The target is an integrase DNA-binding domain-containing protein from Psychrobacter.

Target sequence: MEARKPISSDRSISSHKVDDKEYLVSVKNHPMLYLMVRPNGTKSWVYRYLSPTHLKNKRISLGVYPNVSFARACEIWRDYEELLSRN

Starting binder: MSLYEEVEMIFKGGKRELRRLFKKYEKEGKLKPSKEVEKLFSYADQLENALLEFVKEAEMMGLSEEVLNEVKRKVRSRLRKLRKEIEELASQ

Predicted complex (target, then binder):
Amino acid sequence: MEARKPISSDRSISSHKVDDKEYLVSVKNHPMLYLMVRPNGTKSWVYRYLSPTHLKNKRISLGVYPNVSFARACEIWRDYEELLSRN
Amino acid sequence: MSLYEEVEMIFKGGKRELRRLFKKYEKEGKLKPSKEVEKLFSYADQLENALLEFVKEAEMMGLSEEVLNEVKRKVRSRLRKLRKEIEELASQ
């Protein structure tokens, strides 16, 4: 269980290098938001949530870094959190 | 019309307006094709996909009509922000 340092800024993203297997990196102060690093070098933002309909964790792709920057991914994350909390 | 279709229509109109603004400023010589502009339009497409996926899950979860109406307000707010970003690029 090797913990990877959470992403805290746009600059910290470059420190997460390609590995043989895809992996997820958490984002500081943004629960359920992750950056997925794939072996081919693609980095994608993912929101993980528990689907009450399927009673399992599901993932929503928020887009590919750097087209979707750290700041923009956090904006989408906040939208999701605010919408879910109003229930 | 479903919330999904309403959000699709809001995004379609919003993206059309973004392209109109780009063309206007390009004709005025204030903007030109660039990576920044490409990223902005690419982000608009990715934002649409993300929020439409959220709408599908929200409808399946039975979230209140108040929450569903808030989705539309957030979509409009995000599109207004993108319009301001085009204006800011044109003012450089």
């Amino acid at each position: 269980m090797e913990a990877r340092k959470p992403i805290s800024s746009d600059r910290s993203i470059s420190s997460h290098k390609v590995d043989d297997k895809e992996y997820l990196v958490s984002v500081k102060n943004h629960p359920m938001l992750y950056l997925m690093v794939r072996p081919n070098g693609t980095k994608s933002w993912v929101y993980r949530y528990l689907s009450p309909t399927h009673l399992k964790n599901k993932r929503i792709s928020l887009g590919v870094y750097p087209n979707v920057s750290f700041a923009r991914a956090c904006e989408i994350w906040r939208d999701y959190e605010e919408l879910l909390s109003r229930n | 019309m479903s919330l999904y279709e309403e959000v699709e229509m809001i995004f379609k109109g919003g993206k059309r307006e973004l392209r109109r603004l780009f063309k206007k400023y390009e004709k005025e010589g204030k903007l030109k094709p660039s990576k920044e502009v490409e990223k902005l339009f690419s982000y608009a497409d990715q934002l649409e996909n993300a929020l439409l996926e959220f709408v599908k899950e929200a409808e399946m979860m039975g979230l209140s009509e108040e929450v569903l109406n808030e989705v539309k307000r957030k979509v409009r707010s995000r599109l207004r922000k993108l319009r301001k970003e085009i204006e800011e690029l044109a003012s450089q």

All structures and outcomes here are computed predictions, and none has been measured in an experiment.

## Mutant 1

The binder receives Tyr43Asp and Ser64His. Tyr43, on its second helix, rests against target Val68 and Arg72, while Ser64, in the following loop, grazes target Asn87.

Predicted affinity decreases, so the starting design remains the incumbent, the best so far. The mutant has no reliable modelled pose. A short carboxylate probably cannot replace the ring's packing, though the histidine may contribute.

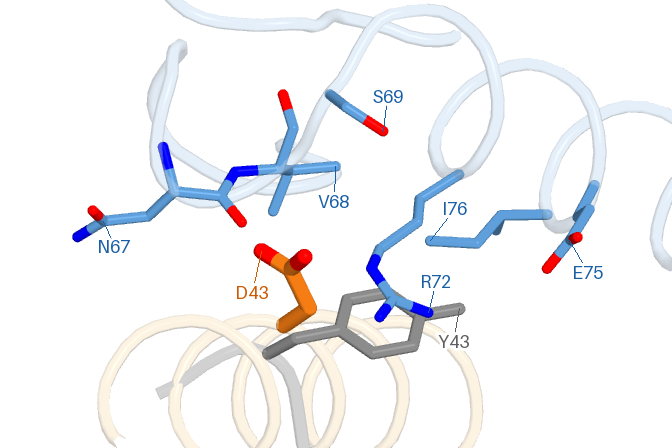
Tyr43Asp overlaid on the earlier pose, with the old side chain gray, the new one orange and target residues, including Val68 and Arg72, blue. Throughout, dashed lines are the polar contacts of just the one model drawn; the description keeps to bonds found in a majority of the models.

## Mutant 2

Lys39Ser and Met61Tyr alter opposite ends of the second helix. Lys39 only brushes target Asn67, whereas Met61 packs against target Pro52.

This mutant ranks lower and is dropped. Its placement is uncertain, but a rigid ring may fit beside the proline less easily than flexible methionine.

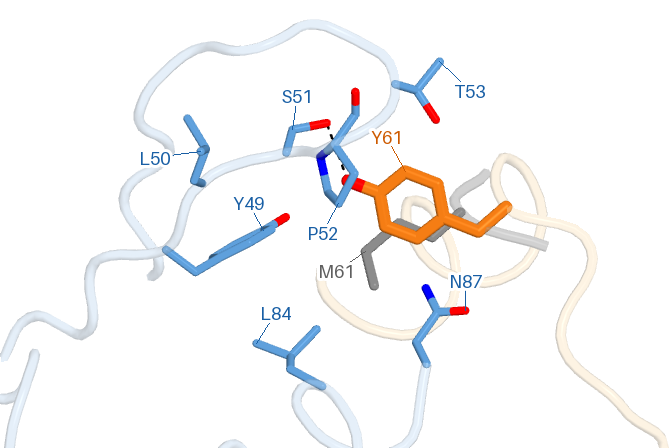
Met61Tyr beside target Tyr49, Pro52 and Thr53.

## Mutant 3

Leu63Phe changes a loop residue touching target Asn87. Lys74Arg changes a third-helix lysine that lies against target Leu83 and forms salt bridges with target Asp79 and Glu82.

The incumbent stays, as predicted affinity decreases. No dependable pose emerges. Both mutations preserve chemical class, which suggests that size or shape matters at one or both sites.

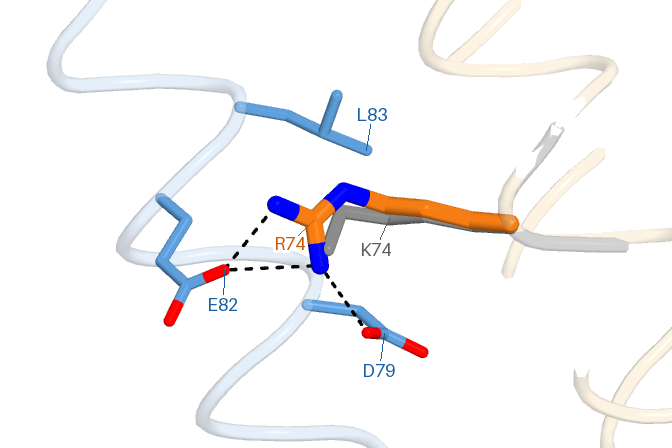
Lys74Arg with target Asp79, Glu82 and Leu83.

## Mutant 4

Phe54Tyr is paired with Glu66Lys. Phe54 sits on a hydrophobic patch of target Tyr80, Leu83 and Leu84, and Glu66 lightly touches target Arg86.

The pair ranks lower and is discarded, its contacts unresolved. The cost could come from burying a hydroxyl or from bringing a positive charge near the arginine.

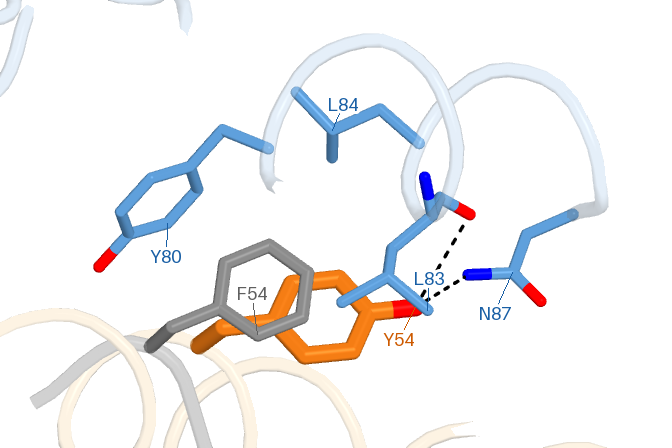
Phe54Tyr against target Tyr80, Leu83 and Leu84.

## Mutant 5

Next come Ser42Lys and Glu57Arg. Ser42 hydrogen-bonds to target Asn67. Glu57 hydrogen-bonds to target Tyr49 and forms a salt bridge with target Lys58.

Predicted affinity increases, and this mutant becomes the incumbent. Lys42 packs against target Asn67 without the hydrogen bond. Arg57 lies along target Tyr49 and Ile60 and bonds to the backbone of target Arg59, while binder Ala50 gains contact with target Ile76. Packing by the longer side chains may outweigh the lost polar contacts, but neither mutation can be credited alone.

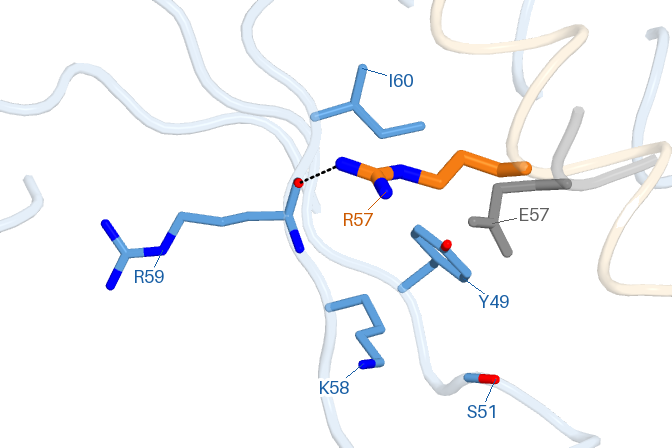
Glu57Arg near target Tyr49, Lys58, Arg59 and Ile60.

## Mutant 6

Gln46Gly removes a side chain that packs against target Gly63 and Val68 and hydrogen-bonds to the backbone of target Val64. Ala58Tyr enlarges a residue with no consistent target contact.

The mutant ranks far lower and is set aside. It cannot be placed with confidence. Plausibly, this incumbent's pose depends on the glutamine or cannot accommodate the added ring.

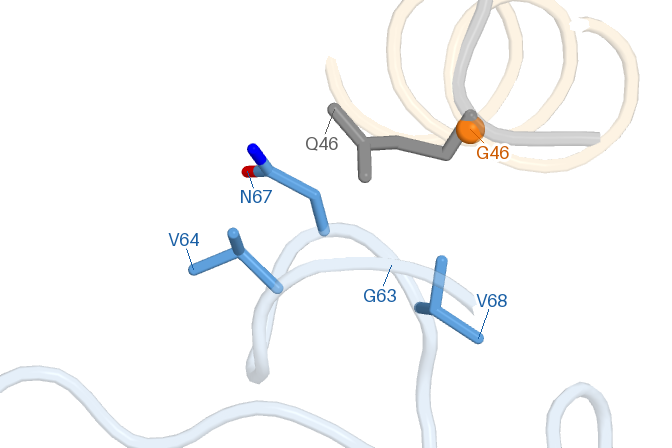
Gln46Gly opposite target Gly63, Val64 and Val68.

## Mutant 7

Gln46Lys replaces the same backbone-bonding glutamine, and Val71Ile enlarges a third-helix residue that touches target Leu83.

Predicted affinity decreases sharply, and neither is kept. Without a trustworthy pose, explanations are tentative: lysine lacks the amide's hydrogen-bonding geometry, and isoleucine might crowd the leucine.

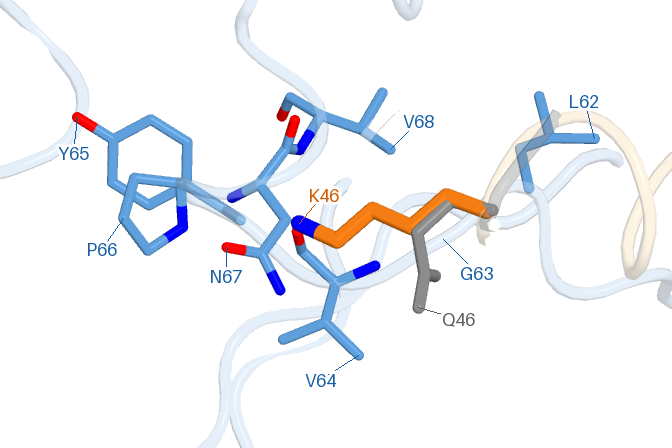
Gln46Lys overlaid on the earlier pose, near target Gly63, Val64 and Val68.

## Mutant 8

This mutant combines Tyr43Thr, Leu51Val and Arg57Ile. Tyr43 contacts target Val68 and Arg72, Leu51 grazes target Tyr80, and Arg57 engages target Tyr49, Arg59 and Ile60.

It ranks far below the incumbent and yields no convincing complex. All three replacements are shorter and beta-branched, so they may both lose reach and destabilize the helix.

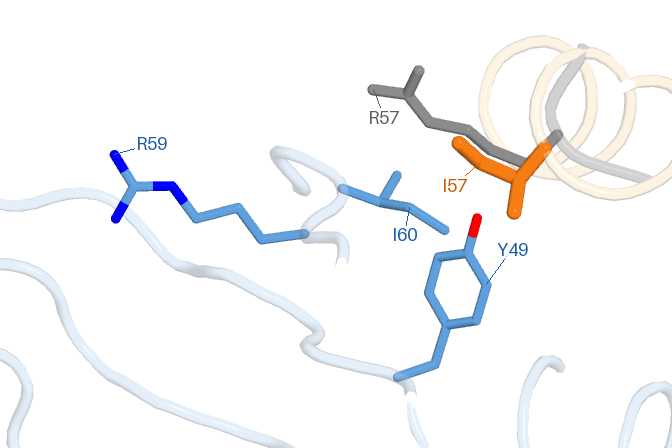
Arg57Ile beside target Tyr49, Arg59 and Ile60.

## Mutant 9

Ser64His returns, now with Glu85His. Ser64 skims target Asn87, and Glu85, late in the third helix, forms a salt bridge with target Arg72.

A large decrease in predicted affinity leaves the incumbent in place. The new contacts are uncertain. Mostly neutral histidine is unlikely to preserve the salt bridge, but Ser64His, shared with mutant 1, is also a suspect.

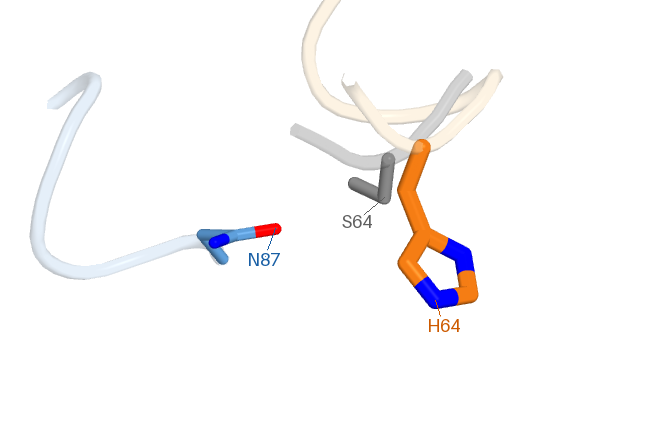
Ser64His overlaid on the earlier pose, next to target Asn87.

## Mutant 10

The mutations are Leu63Thr and Arg73Lys. Leu63 leans on target Asn87, and Arg73 sits close to the like charge of target Arg86.

Ranking much lower, this mutant is dropped. It has no well-defined pose. Lysine leaves the repulsion unrelieved, and the loop may need leucine's shape, since mutants with a larger and a smaller residue there both lose ground.

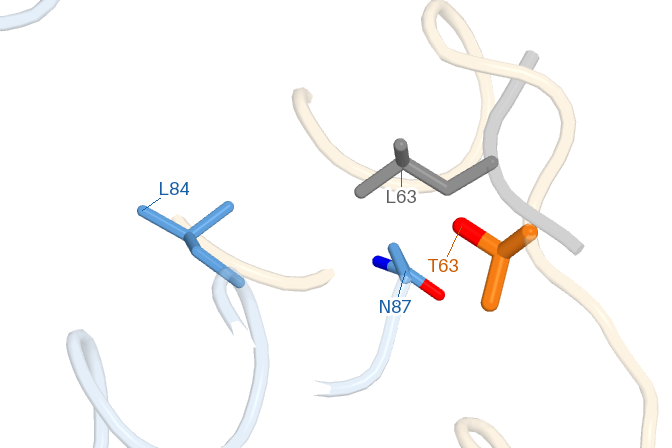
Leu63Thr near target Leu84 and Asn87.

## Mutant 11

Gln46Gly and Ala58Tyr reappear, joined by Arg57Asn. Gln46 holds target Gly63, Val64 and Val68, Arg57 meets target Tyr49, Arg59 and Ile60, and Ala58 has no regular partner.

Predicted affinity increases, and all three enter the incumbent. Gly46 only brushes target Leu62 and Val68, Asn57 packs against target Ile60, and Tyr58 makes no lasting contact. Binder Asn49 gains a hydrogen bond to the backbone of target Ser61, and binder Met60 gains a backbone hydrogen bond with target Ser51 and packing against target His54. Binder Leu47, Phe54 and Met61 release target Ile76, Leu84 and Pro52, respectively.

Only Arg57Asn separates this design from mutant 6, so it accounts for the reversal in this background. Perhaps a shorter residue lets the altered helix settle differently.

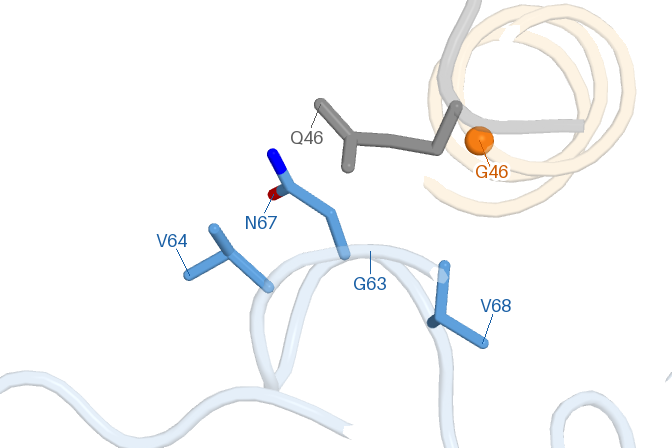
Gln46Gly with target Gly63, Val64, Asn67 and Val68.

## Mutant 12

Lys39Ser, Gly46Phe and Met61Phe come together. Lys39 has no stable contact, and Gly46 grazes target Leu62 and Val68. Met61 now nestles among target Tyr47, Tyr49, Ile60, Tyr80 and Leu84.

The mutant ranks far lower and is not kept. Ser39 skims target Arg72, Phe46 meets target Val68, and Phe61 packs only against target Tyr49 and Ser51. Binder Phe54 regains target Leu84, but binder Lys42, Asn49 and Ala50 each lose a contact. The ring at 61 seemingly cannot fill methionine's niche, and bulk at 46 may displace the helix.

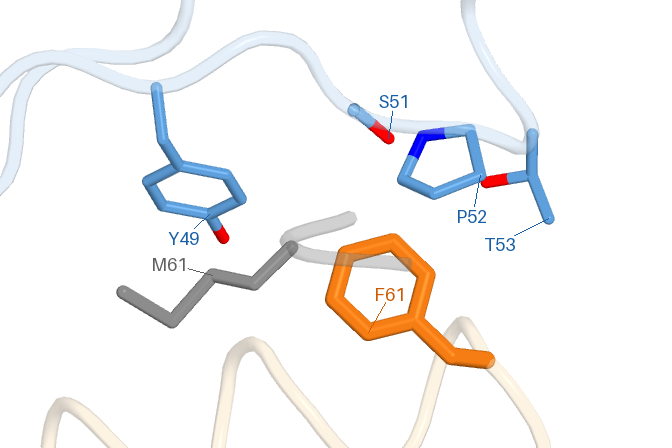
Met61Phe near target Tyr49 and Ser51, with the old binder overlaid on the new pose.

## Mutant 13

Asn57Glu restores the original glutamate, alongside Met60Ser. Asn57 touches target Ile60, while Met60 contacts target Ser51 and His54.

Predicted affinity increases greatly, making this the incumbent. The pose shifts. Glu57 hydrogen-bonds to target Tyr49, Ser51 and Thr53, including the threonine's backbone, packs against target Pro52 and forms a salt bridge with target Lys58. Ser60 just reaches target Thr53. Binder Lys39, Leu47 and Phe54 pick up target Asn67, Ile76 and Leu84, respectively, while binder Ala50 loosens its contacts.

A cluster of hydrogen-bond donors beside a lysine suits a carboxylate. The starting glutamate engages only part of that cluster, so the smaller residue at 60, with the earlier mutations, may allow a closer approach. That could explain why mutant 5 can afford to give it up.

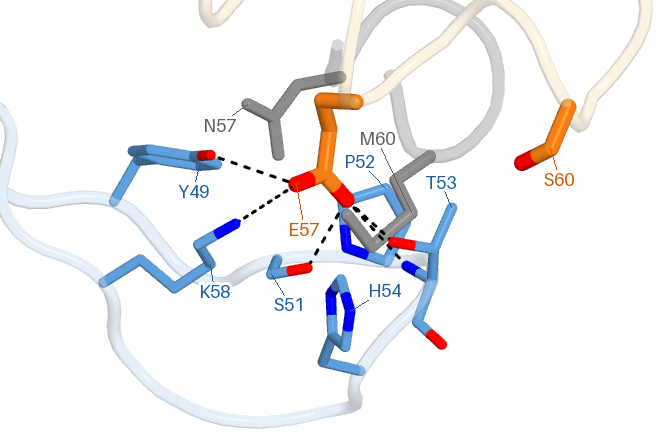
Asn57Glu and Met60Ser by target Tyr49, Ser51, Thr53 and Lys58, with the old binder overlaid on the new pose.

## Mutant 14

Tyr58Ser accompanies Glu70Lys. In the shifted pose, Tyr58 packs against target Pro52, Leu84 and Asn87, and Glu70 against target Leu83 and Arg86.

The incumbent holds, as this mutant ranks far lower. Ser58 has no persistent contact, Lys70 merely grazes target Leu83, and binder Phe54, Val67 and Lys74 each lose some packing. Removing the ring probably leaves a gap, and target Arg86 may repel the new lysine.

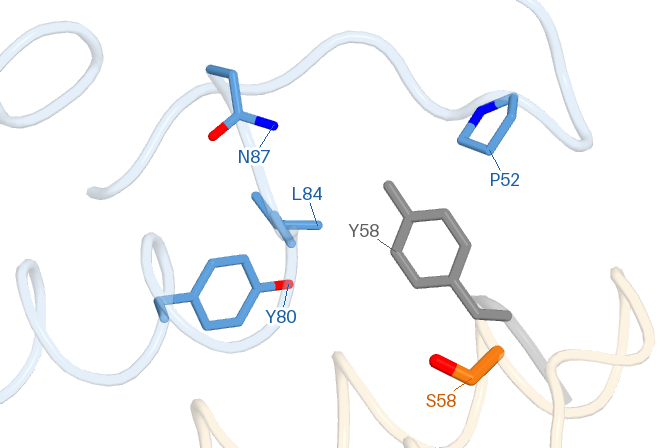
Tyr58Ser among target Pro52, Tyr80, Leu84 and Asn87.

## Mutant 15

Lys42Ser reverts a residue touching target Asn67, and Phe54Tyr modifies the ring lying on target Tyr80, Leu83, Leu84 and Asn87.

Predicted affinity is essentially unchanged, and the incumbent is retained. Ser42 still touches target Asn67, which gains a hydrogen bond from binder Glu38. Tyr54 keeps the hydrophobic contacts and bonds to target Asn87 and the backbone of target Leu83. However, binder Tyr58 and Val67 lose target Asn87, and binder Lys81 nears positively charged target Arg72.

Gains and losses may cancel. This tolerance hints that Glu66Lys is the liability in mutant 4, although the backgrounds differ.

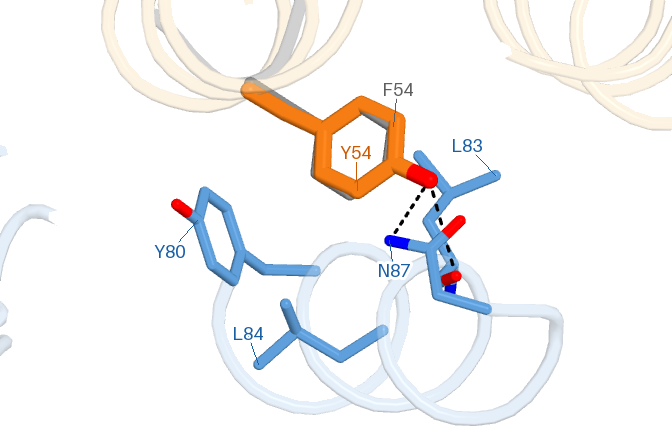
Phe54Tyr with target Tyr80, Leu83, Leu84 and Asn87.

## Mutant 16

Phe54Met replaces the ring on the target's hydrophobic patch, and Glu85Tyr replaces the salt-bridge partner of target Arg72.

Predicted affinity decreases steeply, and both are discarded. No reliable pose is available. Lost aromatic packing, the lost charge pair, or both could be responsible.

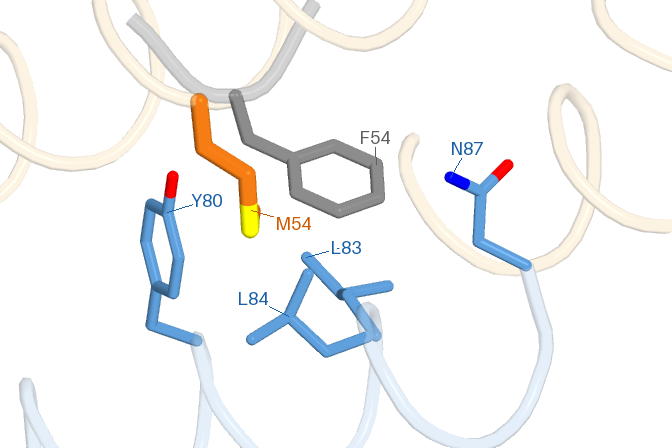
Phe54Met overlaid on the earlier pose, against target Tyr80, Leu83 and Leu84.

## Mutant 17

Ala50Gly and Glu57Asp each remove one carbon. Ala50 lightly touches target Ile60, Leu62, Ile76 and Tyr80, and Glu57 bonds with target Tyr49, Ser51, Thr53 and Lys58.

The mutant ranks far lower. Asp57 keeps those partners and adds target His54, but loses the bond to the backbone of target Thr53 and packing against target Ser51 and Pro52. Binder Gly50 and Leu51 form backbone hydrogen bonds with target Tyr80, and binder Lys81 pairs with target Glu75, while binder Tyr43, Asn49 and Glu53 lose contacts.

This mixed exchange does not clearly explain so large a drop. Aspartate may pull the helix out of position, and glycine may destabilize it.

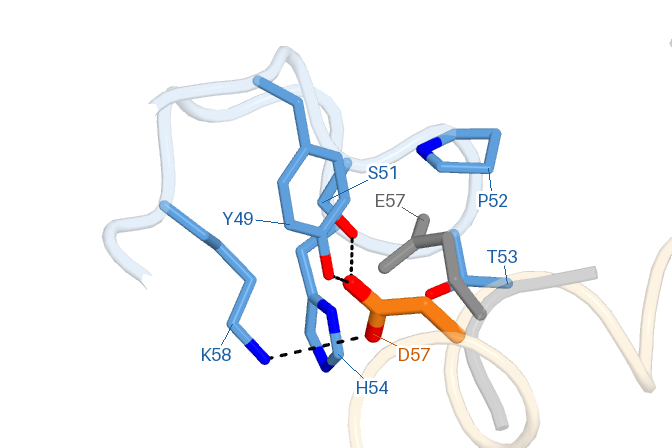
Glu57Asp among target Tyr49, Ser51, Thr53, His54 and Lys58.

## What the predictions favor

Mutant 13 is the best design overall and ranks far higher than the start. It carries Ser42Lys, Gln46Gly, Ala58Tyr and Met60Ser, with position 57 back at glutamate.

Final binder: MSLYEEVEMIFKGGKRELRRLFKKYEKEGKLKPSKEVEKLFKYADGLENALLEFVKEYESMGLSEEVLNEVKRKVRSRLRKLRKEIEELASQ

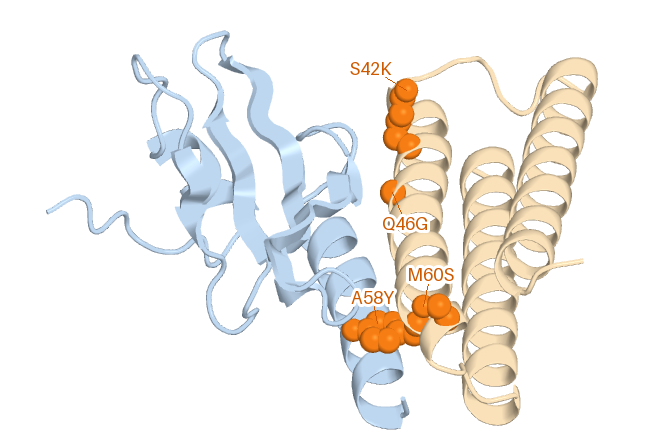
The final complex, with the target pale blue, the binder pale orange and side chains that differ from the start as orange spheres.

On the binder's second helix, the predictions favor glutamate at 57, reaching target Tyr49, Ser51, Thr53 and Lys58, in combination with small residues at 46 and 60. They favor aromatic rings nearby: phenylalanine or tyrosine at 54 over target Tyr80, Leu83 and Leu84, and tyrosine at 58 against target Pro52. Flexible Met61 also meets that proline, while binder Tyr43 and Leu47 cover target Ile76. Position 42 appears to accept lysine or serine.

On the third helix, the favored design matches charges. Binder Lys74 and Arg78 face the acidic patch of target Asp79 and Glu82, while binder Glu66 and Glu85 pair with target Arg86 and Arg72, respectively.

Because mutations come in groups and their effects depend on neighbors, individual warnings remain inferences. The predictions argue against removing the rings at binder positions 43, 54 and 58, adding rings at 46 or 61, replacing Leu63, shortening Glu57 alongside a glycine at 50, neutralizing Glu85, and swapping the acids near target Arg86 for lysine.